The target is aldehyde dehydrogenase from Rhodocyclales.

Target sequence: MRNTASGTRALAPTTPTLTPELLAALKAIDACAAGLSHYADFDQADRAEEIRVLLEGVKSYADEALAELDERRGTRTNHPTSYTPGPYFVFDGGFITSRAPDHHYVAQVCHDRTGQRHLGNEALLVAAPDLHQALKAIIADNSMGLGLVRPRTMKLVRAAVAKVEGGAA

Starting binder: SPERRREMIDTALEAFKRFKALIKEYSENGSDPRELLRDVEELGREYFALMRERFGDEAVPLFQVLLEVTDILREAIELVEER

Folding the sequences together gives this model.
Amino acid sequence: MRNTASGTRALAPTTPTLTPELLAALKAIDACAAGLSHYADFDQADRAEEIRVLLEGVKSYADEALAELDERRGTRTNHPTSYTPGPYFVFDGGFITSRAPDHHYVAQVCHDRTGQRHLGNEALLVAAPDLHQALKAIIADNSMGLGLVRPRTMKLVRAAVAKVEGGAA
Amino acid sequence: SPERRREMIDTALEAFKRFKALIKEYSENGSDPRELLRDVEELGREYFALMRERFGDEAVPLFQVLLEVTDILREAIELVEER
Repeated sequence: MRNTASGTRALAPTTPTLTPELLAALKAIDACAAGLSHYADFDQADRAEEIRVLLEGVKSYADEALAELDERRGTRTNHPTSYTPGPYFVFDGGFITSRAPDHHYVAQVCHDRTGQRHLGNEALLVAAPDLHQALKAIIADNSMGLGLVRPRTMKLVRAAVAKVEGGAA
Repeated sequence: SPERRREMIDTALEAFKRFKALIKEYSENGSDPRELLRDVEELGREYFALMRERFGDEAVPLFQVLLEVTDILREAIELVEER
């Protein structure tokens, strides 16, 4: 019987080992930096609109990197959290369920005093993960002390609020 | 002016270089991704304050780019922490 691990193993790298996530972040930073460097030499200085369009192009590199990281998060198994992650859905009978390999009941929304489903409370409770995501994004935007909310963050906020209010309509 | 625009962009590029240096230092020596995240956020606040003081409202589009970069770093570090 032969043990090939002792005789033919490639040398371990002597350089630091980055996780795939941090390597992806480094590549994204490099892409944004290259984009900014290219646009720094753009001689259309008198056209503020063109500068804004060019910077939107740099931000698209960031959007692609965030999408990749979101995909990596979605392939993980058994994420340890204290709460059931969203998205949530309303199931027949006023149950709130999560998306998982199997649907999991999170809560049942009590009917109103007339015995009918409380559609407003169902809409509010099903939106809880969306509202939480929006609040976390606001906190992240403000983590640098700027007091601004990015358009991407406002899109999340408006979508979460619309989800709550659409159930009342 | 072209000179002021170049100066603003060079300042943002300096921030990117320092973000990369933090990641490199962590990959060589660090064991706690939460410490890396705190360092990234502190560095971000330093450069945002510098750019706001020096360039005022002209730096706003670059603030948004820097926030996107810090968002990438935060997401990546949080994924490391969740391992």

Every structure and binding outcome here comes from computation, not experiment.

## Candidate 1

Problem: Binder helix 3 takes E to D at position 68, I to L at 72, E to Y at 75 and A to M at 76. Is this predicted to help or harm the complex?

Solution: Harm, severely, against the incumbent (the best design so far). No reliable pose emerges. I72 had nestled among target A25, A28, A62, A65 and L66, and A76 against E21, L22 and L69. Reshaping these close fits may be costly.

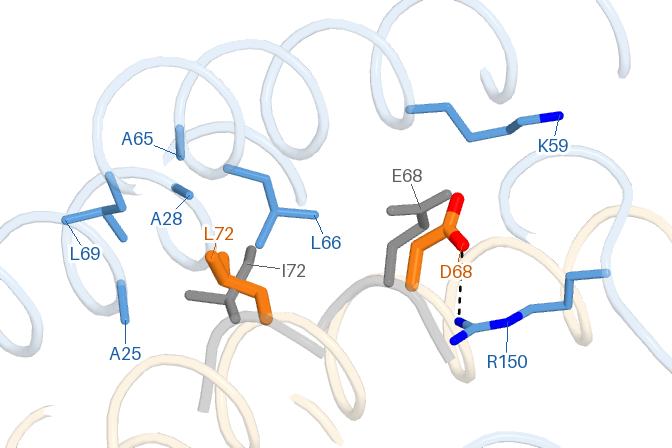
Positions 72 (I to L) and 68 (E to D) near target A25, K59 and L66, with old side chains gray, new ones orange and target residues blue. Each close-up shows one of several predicted models, with close polar atoms joined by dashes; the text follows the consensus of the predictions, so the two can differ.

## Candidate 2

Problem: Is predicted binding gained or reduced with S to A at position 27 and R to K at 45?

Solution: Neither; it's essentially unchanged. A27 in helix 1 still touches target L18. K45 in helix 2 keeps target M144 but drops a backbone hydrogen bond to S143, which appears dispensable.

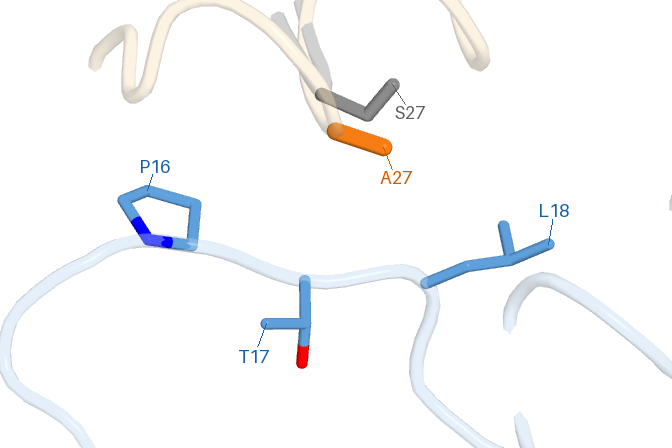
S to A at position 27, beside target L18.

## Candidate 3

Problem: What is expected from L to F at position 13, R to M at 74, L to A at 79 and R to Q at 83?

Solution: Likely far weaker binding, with no dependable pose. L13 had packed on target A33 and L36, L79 on L69 and R73, and R83 paired with E21. Crowding, lost packing or lost charge could each contribute.

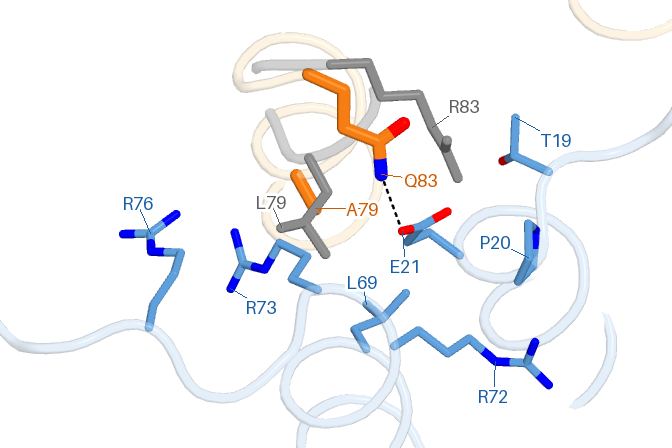
Positions 79 (L to A) and 83 (R to Q), near target E21 and R76.

## Candidate 4

Problem: True or false: F to Y at position 16, L to F at 73, A to L at 76 and R to H at 83 would beat the incumbent in predicted binding.

Solution: False, it would badly underperform, and its placement is uncertain. Binder F16 and L73 had both pressed on target I29, where extra bulk may not fit.

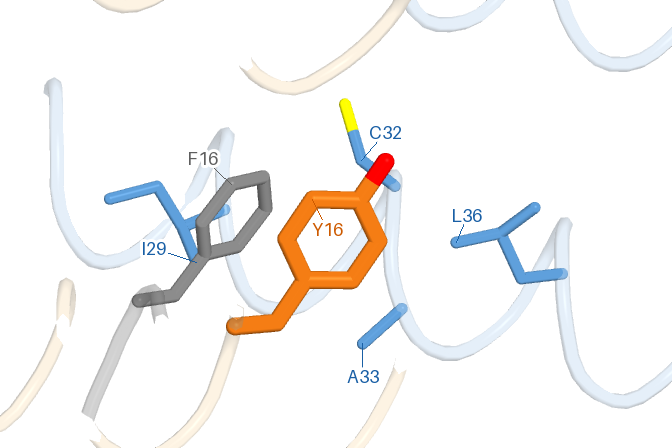
F to Y at position 16, facing target I29, C32, A33 and L36.

## Candidate 5

Problem: Do R to K at position 5, R to Y at 74, A to H at 76 and R to Y at 83 raise predicted binding?

Solution: They don't; they lower it sharply, leaving no trustworthy pose. Binder R5 and R74 had hydrogen-bonded to target F42 and S143 respectively, and the replacements may not reproduce those bonds.

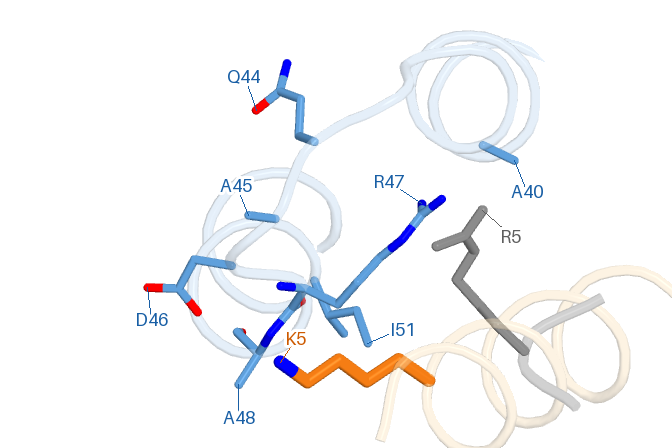
R to K at position 5, near target A40 and I51.

## Candidate 6

Problem: Are Q to E at position 64, E to D at 68 and E to K at 75 predicted to be harmful or helpful?

Solution: Helpful, and this becomes the incumbent. Along helix 3, E64 gains a salt bridge to target K59. The shorter D68 escapes target D63 and pairs with R150 as well as R152. K75 turns repulsion from target D70 into attraction, giving up a bridge to R73. Better charge matching probably explains the joint gain.

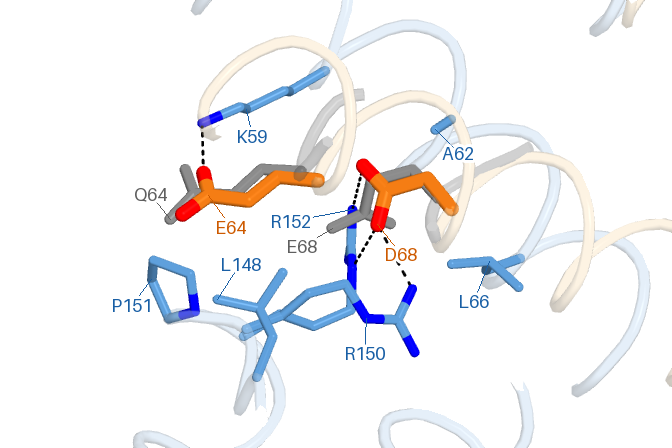
Positions 68 (E to D) and 64 (Q to E), near target K59, R150 and R152.

## Candidate 7

Problem: Does predicted binding rise or fall with V to I at position 65 and L to I at 79?

Solution: Neither; it holds about level. I65 keeps target V58 and K59. I79 loses target L69 and a hydrogen bond to R76, suggesting some tolerance near the binder's end.

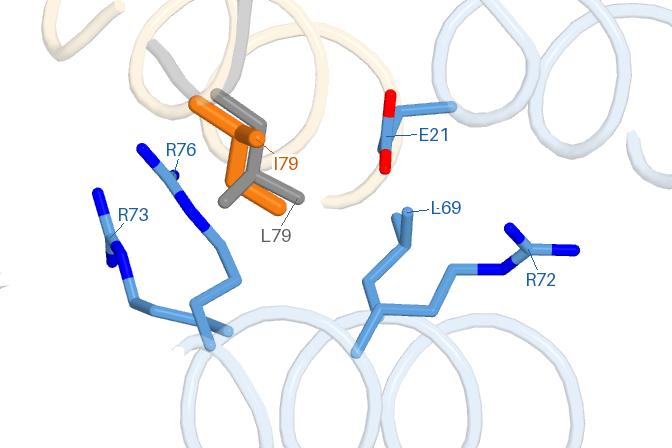
L to I at position 79, near target L69 and R76.

## Candidate 8

Problem: Report the expected outcome of K to F at position 20, L to V at 67 and I to A at 77.

Solution: Binding is likely much impaired, with no credible pose. Phenylalanine cannot replace binder K20's salt bridge to target D30, and valine may fall short of L67's partners, target M144, L148 and R150.

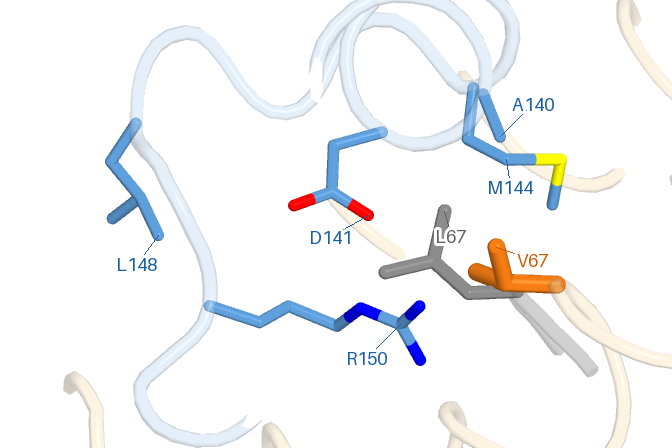
L to V at position 67, near target M144, L148 and R150.

## Candidate 9

Problem: True or false: I to F at position 9 with A to G at 76 would bind better in the model.

Solution: False, the two would roughly tie. F9 in helix 1 trades target Y39 for I51 and L55, while G76 only grazes alanine's former partners. Gains and losses may cancel.

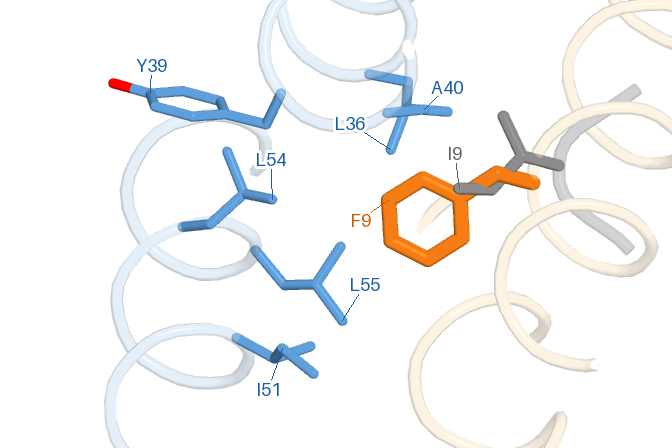
I to F at position 9, near target Y39, I51 and L55.

## Candidate 10

Problem: Say whether I to Q at position 72 with R to Y at 74 raises predicted binding.

Solution: It doesn't; it lowers it greatly, and the pose is unresolved. Polar glutamine plausibly ill suits I72's pocket of target alanines and L66, though R74's bond to target S143 is also at stake.

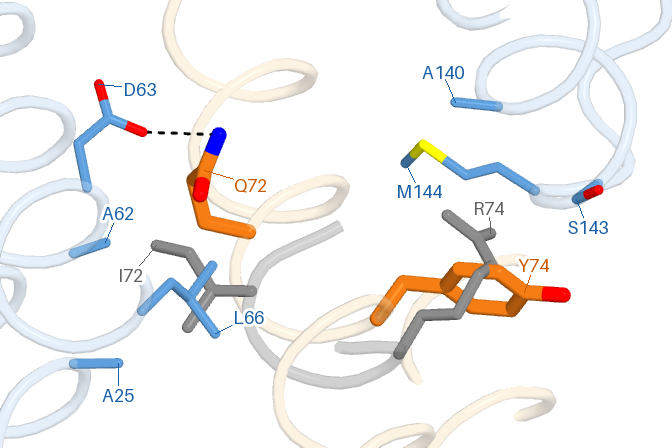
Positions 72 (I to Q) and 74 (R to Y), near target A25, L66 and S143.

## Candidate 11

Problem: In the model, do F to L at position 48 and R to K at 52 help or harm?

Solution: They help, giving a new incumbent. In helix 2, L48 keeps target M144 and L146, while K52 stays on L146 without arginine's backbone hydrogen bond. Elsewhere, binder F63 gains target L148 and E82 pairs with R76. The mutated residues' own contacts don't explain the improvement.

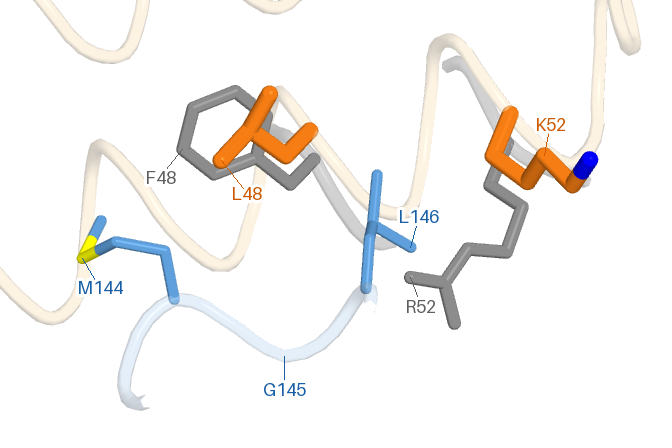
Positions 48 (F to L) and 52 (R to K), beside target M144 and L146.

## Candidate 12

Problem: Is predicted binding gained or reduced with I to T at position 9, F to L at 16, G to K at 30 and F to I at 63?

Solution: Gained, and all four mutations carry forward. T9 adds target Y39 to L36 and A40. L16 retains only target C32 and A33, I63 only L146, and loop residue K30 has no lasting partner. Smaller side chains may let the helices seat better, but no mutation earns sole credit.

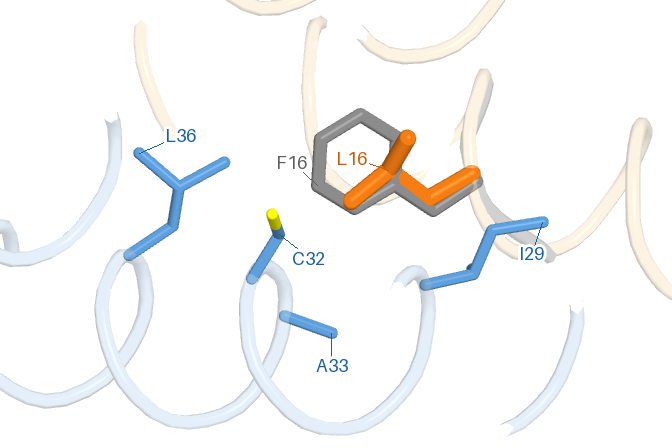
F to L at position 16, near target C32 and A33.

## Candidate 13

Problem: What should we expect from K to N at position 75 and A to K at 76?

Solution: Likely far poorer binding, with no convincing pose. Asparagine forfeits the salt bridge to target D70, and lysine may crowd the space beside target E21 and L69.

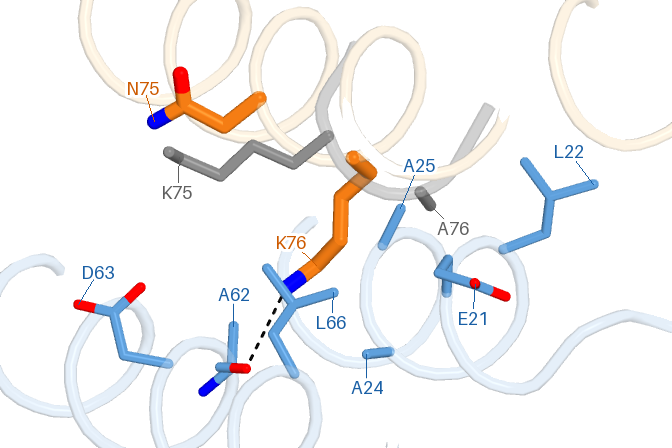
Positions 76 (A to K) and 75 (K to N), near target E21, A25 and L66.

## Candidate 14

Problem: True or false: L to F at position 16, E to I at 64 and A to Q at 76 would outperform the incumbent in predicted binding.

Solution: False, it would underperform. F16 regains target I29 and L36, and Q76 reaches A25, but I64 loses the K59 salt bridge. Added packing apparently fails to compensate.

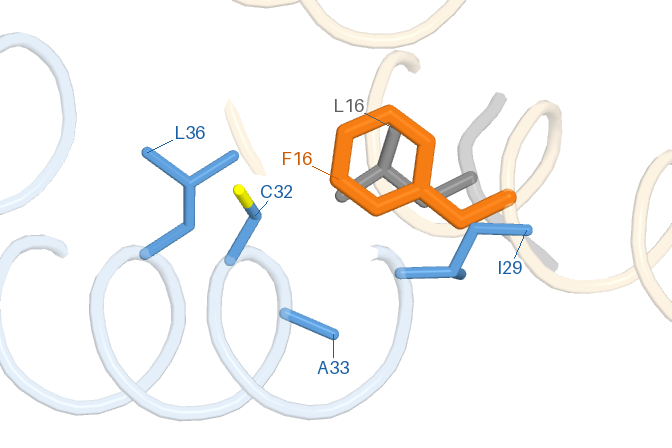
L to F at position 16, near target I29 and L36.

## Candidate 15

Problem: Do R to F at position 6 and L to F at 67 raise predicted binding?

Solution: They don't; they lower it. Position 6 scarcely meets the target either way. F67 adds target D141, but binder I63, E64 and V65 lose L146, P151 and K59 respectively, as if the ring displaces its neighbors.

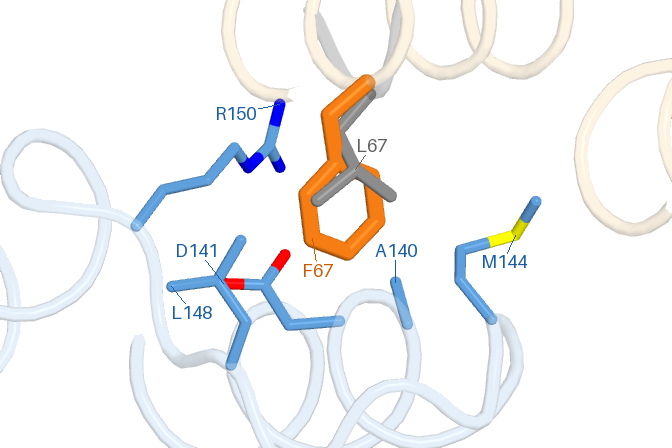
L to F at position 67, near target D141, M144 and R150.

## Candidate 16

Problem: Are F to Y at position 19 and R to F at 45 predicted to help or harm?

Solution: Harm, substantially. As before, position 19 brushes target I29 and position 45 rests on M144. Binder I63 and D71 lose some packing, but contacts hardly explain so large a drop.

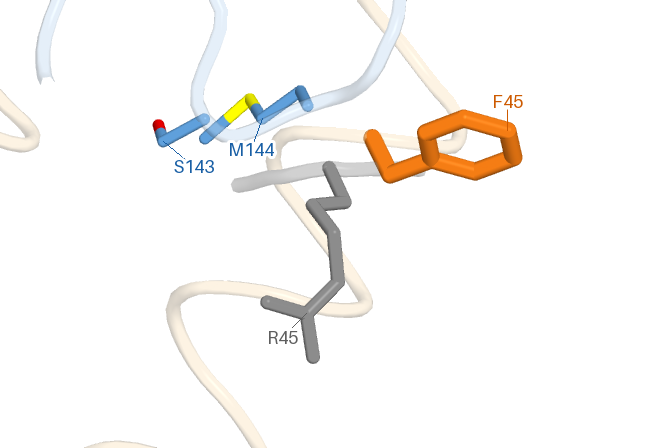
R to F at position 45, beside target S143 and M144.

## Candidate 17

Problem: Is predicted binding gained or reduced with R to Q at position 5, L to R at 79 and R to L at 83?

Solution: Greatly reduced, and the pose moves. Q5 loses backbone hydrogen bonds to target Y39 and F42, and L83 loses the E21 salt bridge. R79 finds target D70, but both ends of the binder seem to have lost anchors.

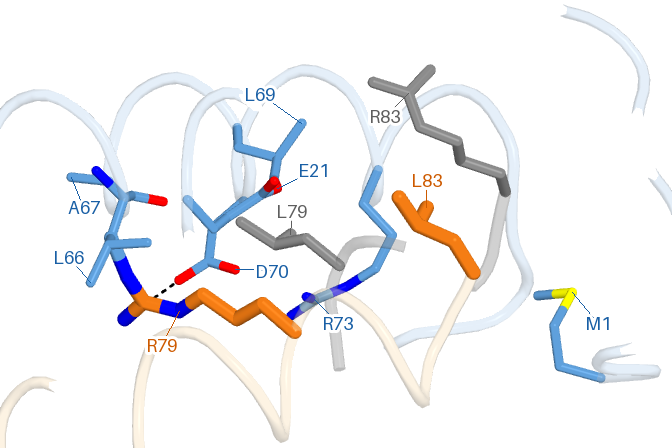
Positions 79 (L to R) and 83 (R to L), near target E21, D70 and R73.

## What the target wants

The best design is candidate 12, which inherits the mutations of candidates 6 and 11. It has a confident modelled interface and far better predicted binding than the start.

Final binder: SPERRREMTDTALEALKRFKALIKEYSENKSDPRELLRDVEELGREYLALMKERFGDEAVPLIEVLLDVTDILRKAIELVEER

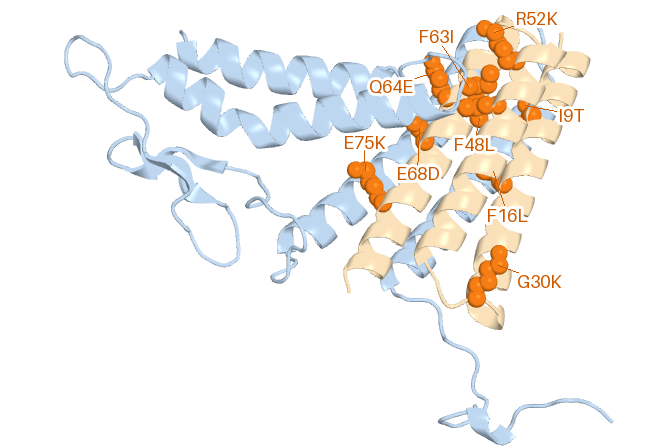
The final complex, with the target pale blue, the binder pale orange and mutated side chains as orange spheres.

The predictions favor compact hydrophobic side chains in the middle of the interface: binder L13 and L16 on target A33, I72 among the target's alanines and L66, and L48, I63 and L67 along target M144, L146 and L148. Position 76 seems best kept small, since every candidate enlarging it fares worse.

Around that core, they favor matched charges: binder E64 with target K59, D68 and D71 with R150, K75 with D70, K20 with D30, and R83 with E21. Binder R5 holds the target backbone at Y39 and F42.

They disfavor removing those anchors, making position 72 polar, or adding aromatic rings at 45, 67 or 74. Because mutations always come in groups, each single-position preference remains an inference.